Nanobody Recognition of a Bacterial Four-Helix Bundle

A phenylalanine sits on one helix of the target, a bacterial four-helix bundle protein, flanked by acidic side chains. A nanobody was modelled against this patch and altered step by step. All structures and outcomes described here were computed, and none was measured.

Target sequence: MSYEHKDLAQGRWGKLSFLEQMANIGNEVGRALNWRAKQNPVYSQQALERSFELIDLTLDSVKGFARLRELARLREVIADYFLGTNQFGSTERSLRKYFLSFTYAARRNH

Starting nanobody: EVQLVESGGGVVQPGGSLRLSCVASRISVRRHGMAWYRQTPGNQRDWLATIFSSGYTTYADSVKGRFTVSRDNAKNTVYLQMNSLRPEDTALYYCRDIRTDYWGQGTLVTVSS

Structure prediction before any mutation:
Amino acid sequence: MSYEHKDLAQGRWGKLSFLEQMANIGNEVGRALNWRAKQNPVYSQQALERSFELIDLTLDSVKGFARLRELARLREVIADYFLGTNQFGSTERSLRKYFLSFTYAARRNH
Amino acid sequence: EVQLVESGGGVVQPGGSLRLSCVASRISVRRHGMAWYRQTPGNQRDWLATIFSSGYTTYADSVKGRFTVSRDNAKNTVYLQMNSLRPEDTALYYCRDIRTDYWGQGTLVTVSS
């Protein structure tokens, strides 16, 4: 985890709602998917790394076992898709759809 | 062409430790990001750990807390420190350049009493 992201965890990230945090994580996963589709592994890998850093920041701040379990599984699913053999059977569509619900919910609360 | 050569495998007792090395040529382990995988006969390769170009590391739940990935950019080498080894860790271990689909030949780890 970079030094800048540790400072973010102690400041601005912690002020976001869970829905907003999940929407931001989804934006980075979407960017990783977009760059992968464009056959740009450097930019895809950078976005993927940012998504993991944000997930770790959220894991440090969430309360309750249900959210902790969901985030831990999400991290494994993303790693499986981009880095593993896709044992969970994720697709670009399924990953985008998962995060879309959080983006929609976050927009409704503002 | 990219070449990745793993070494450091061997036979170790349960609870023991091993350090695997992956020496790369024709790519920079710093710039490409590198990952470790393992494979048992008849199964797909399982992802274990990644070190990204920034130095950020991430691990599969099955090895988190026992395995540590690191690198030495001057030697163009990536390491996997494996502690608290279990019989279930017996496998052929590979490193991979995560930017490309290049893999090493693997190094065998056997955890047996």

Residues are numbered sequentially along each chain, not by an antibody scheme. At the start, the binder's CDR2 covered the target's Phe52, its CDR3 reached Val42 and Gln45, and its framework residues Tyr37 and Trp47 met the target's Leu83.

The first candidate was Y59F/R96S/R99S. The binder's Tyr59 had grazed the target's Arg75, while in CDR3 Arg96 hydrogen-bonded to the target's Leu83 backbone and Arg99 rested on its Val42. The candidate ranked worse than the start and could not be placed reliably. Serine is probably too short to replace either arginine contact, although the changes were not separated.

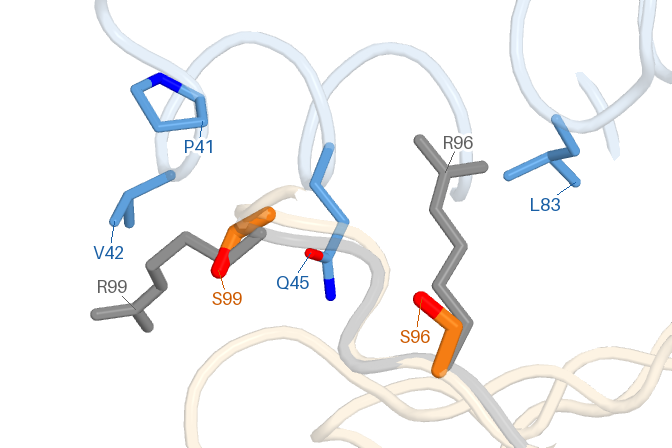
R96S and R99S laid onto the earlier pose near the target's Pro41, Val42, Gln45 and Leu83, with old side chains gray, new ones orange and target residues blue. Throughout, dashed lines are the polar contacts of just the one model drawn; the text follows the consensus of the predictions, so the two can differ.

G33F/Y56R/I98T altered all three CDRs. Gly33 had no steady contact, Tyr56 lay against the target's Glu49, Phe52 and Glu53 and hydrogen-bonded to its Asp56, and Ile98 touched its Gln45 and Leu83. A large predicted loss followed, with no dependable binding mode. Arginine might seem suited to acidic neighbours, but it lacks the tyrosine ring, whose removal is one possible cause.

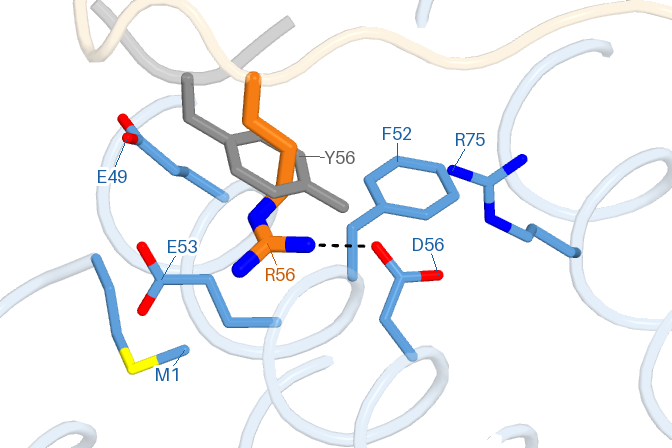
Y56R with the target's Glu49, Phe52, Glu53 and Asp56.

S54T added a methyl group to a CDR2 serine that hydrogen-bonded to the target's Glu49. It ranked worse, and its position on the target became uncertain. Since the hydroxyl survived, the loop may have tolerated branching at the beta carbon poorly.

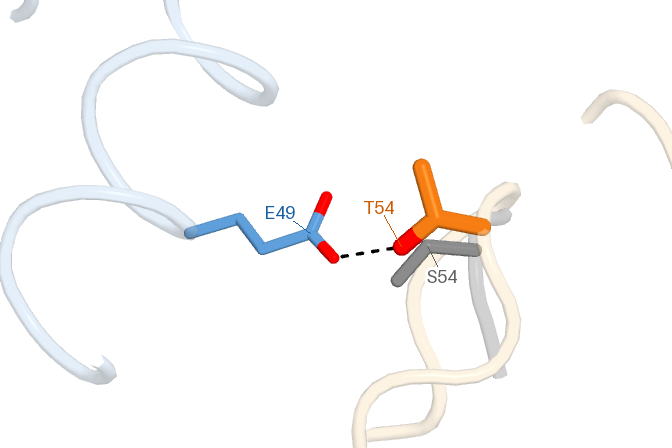
S54T beside the target's Glu49.

In S54Y/T58H/I98N, Ser54 and Ile98 were replaced along with Thr58, which had touched the target's Phe52 and hydrogen-bonded to its Arg75. The set was predicted to destabilize the complex severely. No trustworthy arrangement emerged; two new rings may have crowded CDR2, but no single change could be blamed.

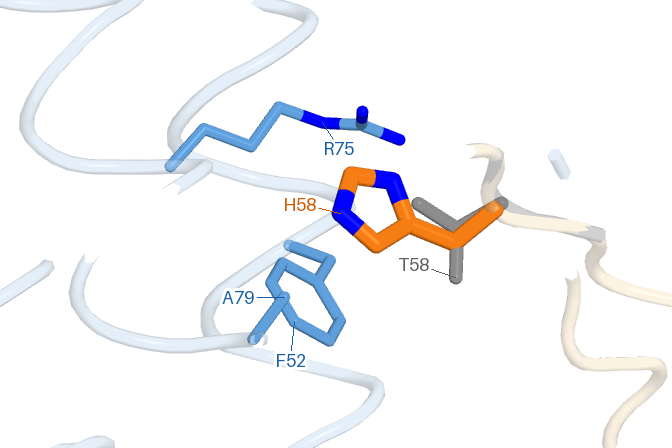
T58H laid onto the earlier pose near the target's Phe52, Arg75 and Ala79.

Y56R/T57I/I98T exchanged the tyrosine over the target's Phe52, the isoleucine on its Gln45 and Leu83, and Thr57, which only brushed its Arg75. This candidate ranked far worse and had no reliable placement. Its resemblance to the second candidate cast suspicion on Y56R, I98T or both.

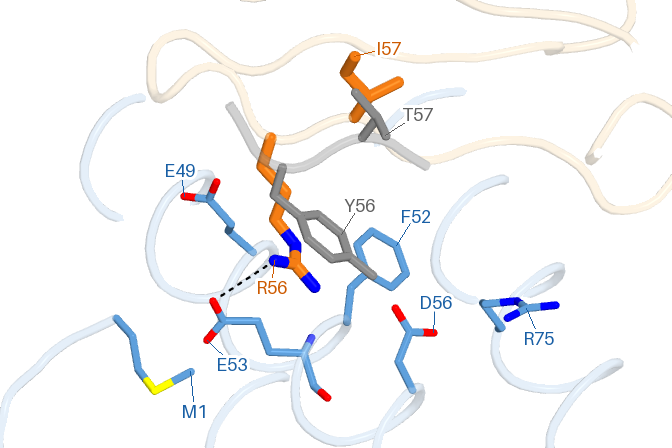
Y56R and T57I with the target's Glu49, Phe52, Glu53, Asp56 and Arg75.

R96L removed the CDR3 arginine that bonded to the backbone of the target's Leu83. The change was predicted to be very harmful, leaving the complex poorly defined. Leucine cannot donate a side-chain hydrogen bond to a backbone carbonyl, which may explain the loss.

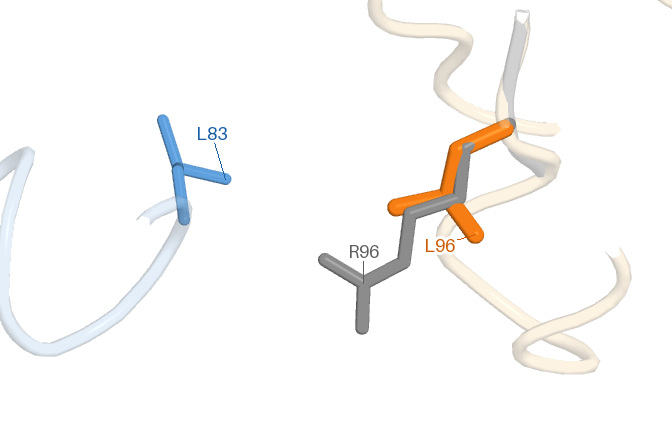
R96L laid onto the earlier pose beside the target's Leu83.

G33A/S54D/Y56S changed the contact-free Gly33, together with Ser54 and Tyr56, both of which met the target's Glu49. The predicted loss was large, and the binder found no convincing position. Aspartate would face a like charge and serine would leave the target's Phe52 less covered, so either could have contributed.

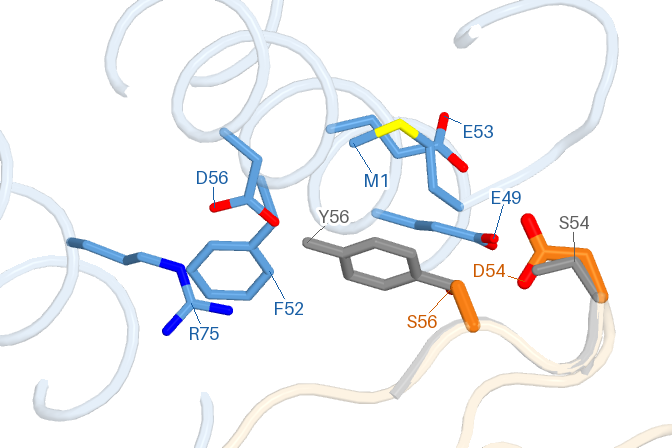
S54D and Y56S laid onto the earlier pose near the target's Glu49, Phe52, Glu53 and Asp56.

R96Y put an aromatic residue in place of the arginine reaching the target's Leu83 backbone. It ranked far worse, again without a credible pose. Tyrosine can donate a hydrogen bond, so the results at this position suggested a need for arginine's flexible reach or charge.

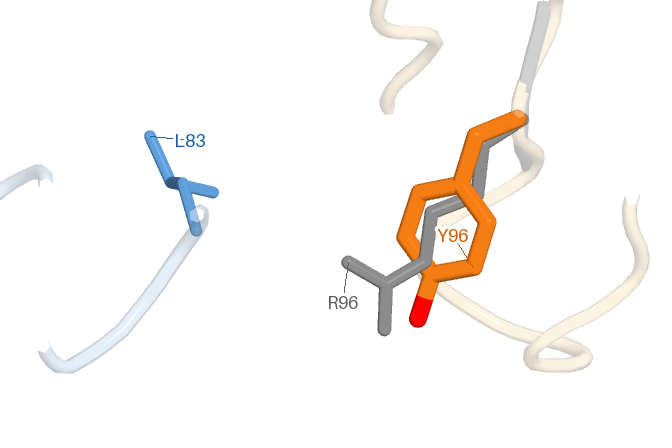
R96Y laid onto the earlier pose beside the target's Leu83.

T57I was next tried alone, at the CDR2 threonine that skimmed the target's Arg75. It ranked better and became the running best. Ile57 made no steady contact with the target, so the interface did not explain the gain. The result did suggest that T57I had been masked by its companions in Y56R/T57I/I98T.

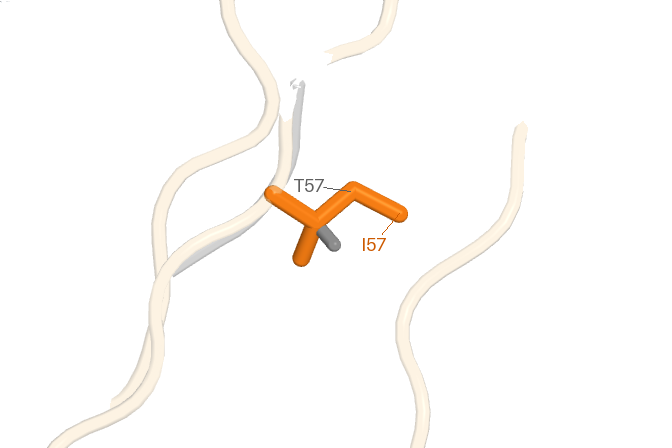
T57I, with no target residue close enough to be drawn.

On that background, F52K replaced the binder's own Phe52, which lay against the target's Leu48, Glu49 and Phe52. It was predicted to destabilize the complex greatly, and no pose could be trusted. Although lysine might pair with the glutamate, the neighbouring leucine and phenylalanine probably called for a broad nonpolar surface.

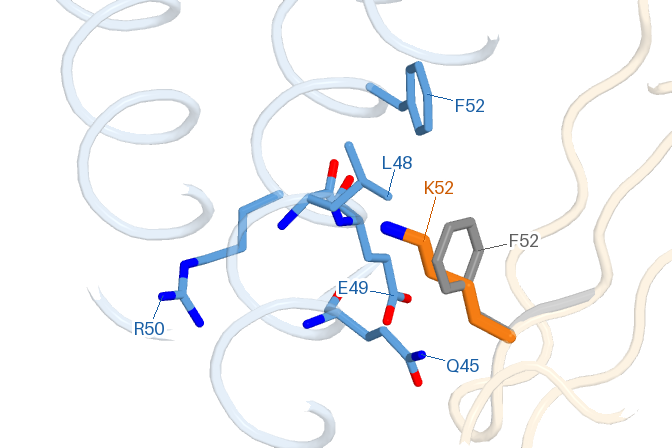
F52K laid onto the earlier pose near the target's Leu48, Glu49 and Phe52.

S53P changed a CDR2 serine with no lasting target contact. It brought a predicted gain and was carried forward with T57I. The proline made no steady contact either, while the binder's Asp46 lost its hydrogen bond to the target's Gln87 and its Asp61 stopped pressing on the target's Glu76. Proline may have stiffened the loop in a useful shape, though the contacts alone gave no clear explanation.

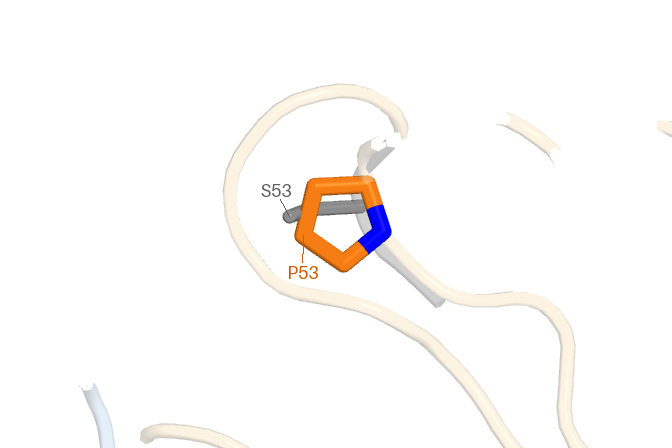
S53P, with no target residue near enough to be shown.

S54R/I98N/R99L followed. In the running best, Ser54 hydrogen-bonded to the target's Glu49, Ile98 met its Gln45 through packing and a backbone hydrogen bond, and Arg99 lay on its Val42. The candidate ranked far better, and all three changes were kept. Arg54 lay along the target's Glu49, made a backbone hydrogen bond to it, and formed salt bridges with both Glu49 and Glu53. Asn98 hydrogen-bonded to the target's Gln45, and Leu99 covered its Pro41 and Val42.

Elsewhere, the binder's His32 and Pro53 engaged the target's Gln45, and the Gly55 backbone bonded to its Glu49. The binder's Gln44 let go of the target's Thr85, and its Thr58 left the target's Phe52. Each new side chain plausibly matched its surroundings, whether acidic, polar or nonpolar, but this candidate could not apportion the credit. I98N had also appeared in a losing set, so its companions or background probably mattered.

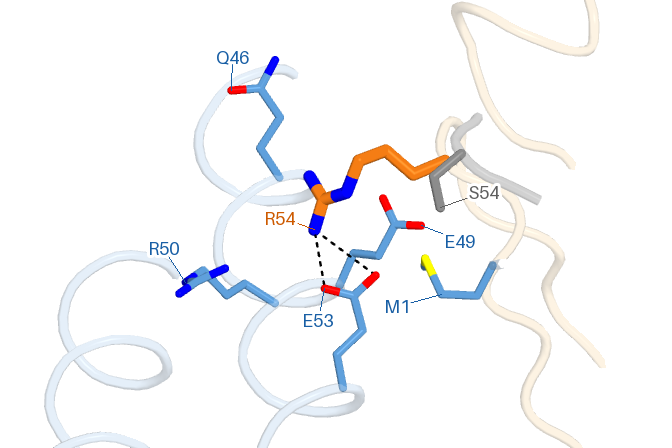
S54R with the target's Gln46, Glu49, Arg50 and Glu53.

N98T replaced the asparagine bonded to the target's Gln45 and produced a large predicted loss. Threonine kept a hydrogen bond to Gln45, but the binder's His32, Phe52 and Pro53 all lost contact with that residue. New bonds from the binder's Gly33 backbone to Gln45, and from its Gln44 to the target's Thr85, did not compensate. The shorter, branched side chain may have held Gln45 in a position less suited to the other loops.

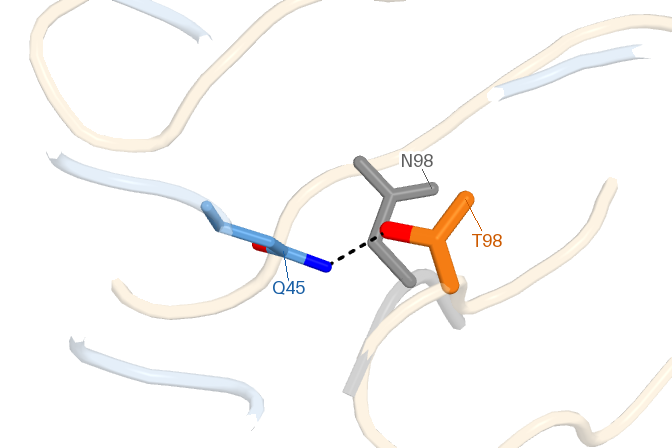
N98T beside the target's Gln45.

H32Y enlarged the CDR1 histidine that made a backbone hydrogen bond to the target's Gln45. It ranked far worse. Tyr32 scarcely reached Gln45 and the bond was gone, suggesting that a side chain can matter by positioning its own backbone.

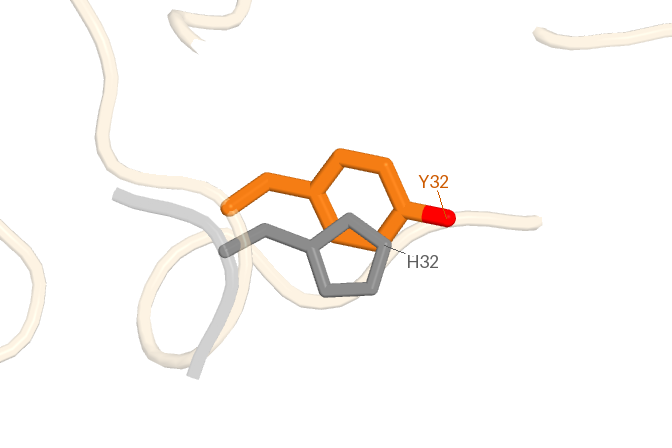
H32Y, with no target residue within drawing distance.

P53S/R54S/I57T restored the starting CDR2. Pro53 had rested on the target's Gln45, Arg54 had paired with its Glu49 and Glu53, and Ile57 had no steady contact. The reversal was predicted to be very harmful. The pose shifted, and although Ser54 hydrogen-bonded to Glu49, the salt bridges vanished. So did the contacts of the binder's His32, Phe52 and residue 53 with Gln45, and of its Gly55 with Glu49. The new CDR3 thus seemed to depend on the altered CDR2.

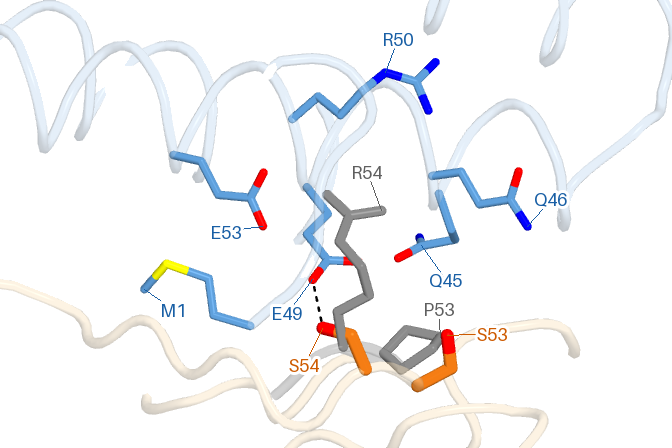
P53S and R54S with the target's Gln45, Glu49 and Glu53.

R54I changed only the arginine bridging the target's Glu49 and Glu53. This candidate ranked far worse and could not be docked with any certainty. Isoleucine offers no charge to the glutamates and is beta-branched, like the threonine tried earlier, so the result supported a major role for Arg54.

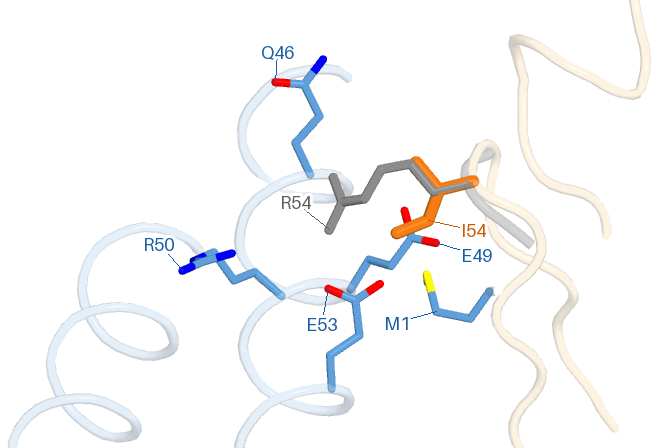
R54I laid onto the earlier pose near the target's Glu49 and Glu53.

F52S shortened the binder's Phe52, which by then touched the target's Gln45, Leu48, Glu49 and Phe52. It was predicted to destabilize the complex heavily, and the binding mode became unclear. With both lysine and serine faring badly, the ring itself was probably what this position needed.

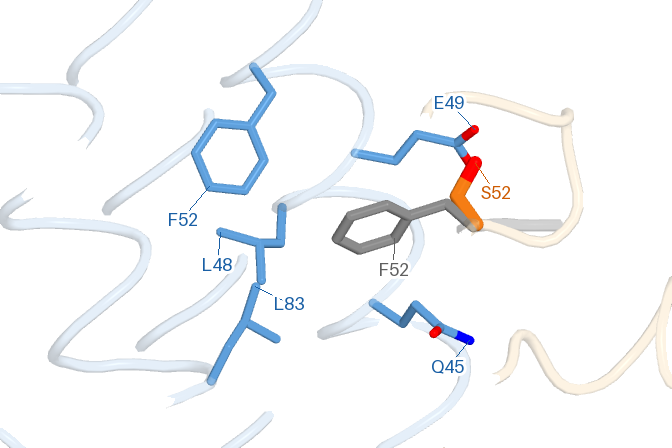
F52S laid onto the earlier pose near the target's Gln45, Leu48, Glu49 and Phe52.

The best design overall carried S53P/S54R/T57I/I98N/R99L. It ranked far better than the start, and its interface was predicted with confidence.

Final nanobody: EVQLVESGGGVVQPGGSLRLSCVASRISVRRHGMAWYRQTPGNQRDWLATIFPRGYITYADSVKGRFTVSRDNAKNTVYLQMNSLRPEDTALYYCRDNLTDYWGQGTLVTVSS

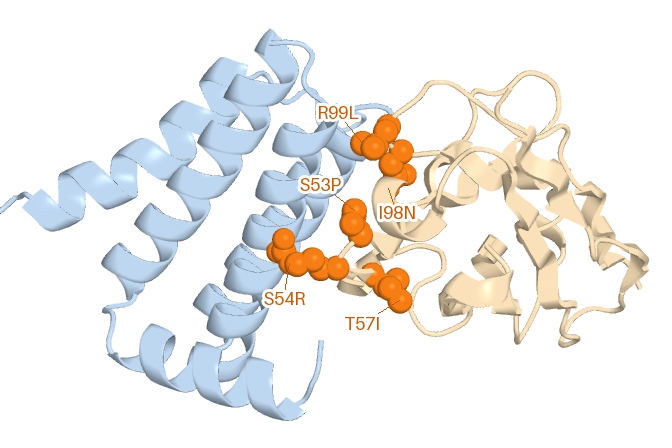
The final complex, with the target pale blue, the binder pale orange and side chains that differ from the start shown as orange spheres.

The predictions favor a binder that covers the target's Leu48 and Phe52 with aromatic side chains and supplies polar partners around them. In this nanobody, that meant phenylalanine at 52, tyrosine at 56 reaching the target's Asp56, and arginine at 54 for its Glu49 and Glu53. The target's Gln45 was best served by asparagine at 98, histidine at 32 and proline at 53. Leucine at 99 suited the target's Pro41 and Val42, and the framework's Tyr37 and Trp47 held the region around its Leu83, though none of these was tested alone. Isoleucine at 57 was favored without touching the target, and arginine at 96 is best retained, although its hydrogen bond was not among the final contacts.

The predictions disfavor lysine or serine at binder position 52, beta-branched residues at 54, threonine at 98, tyrosine at 32, and leucine or tyrosine at 96. Replacing Tyr56 also fared badly, though only in combination with other changes. Like charges remained close between the binder's Asp61 and the target's Glu76, and between the binder's Lys64 and the target's Arg75, and whether relieving them would help was not tested.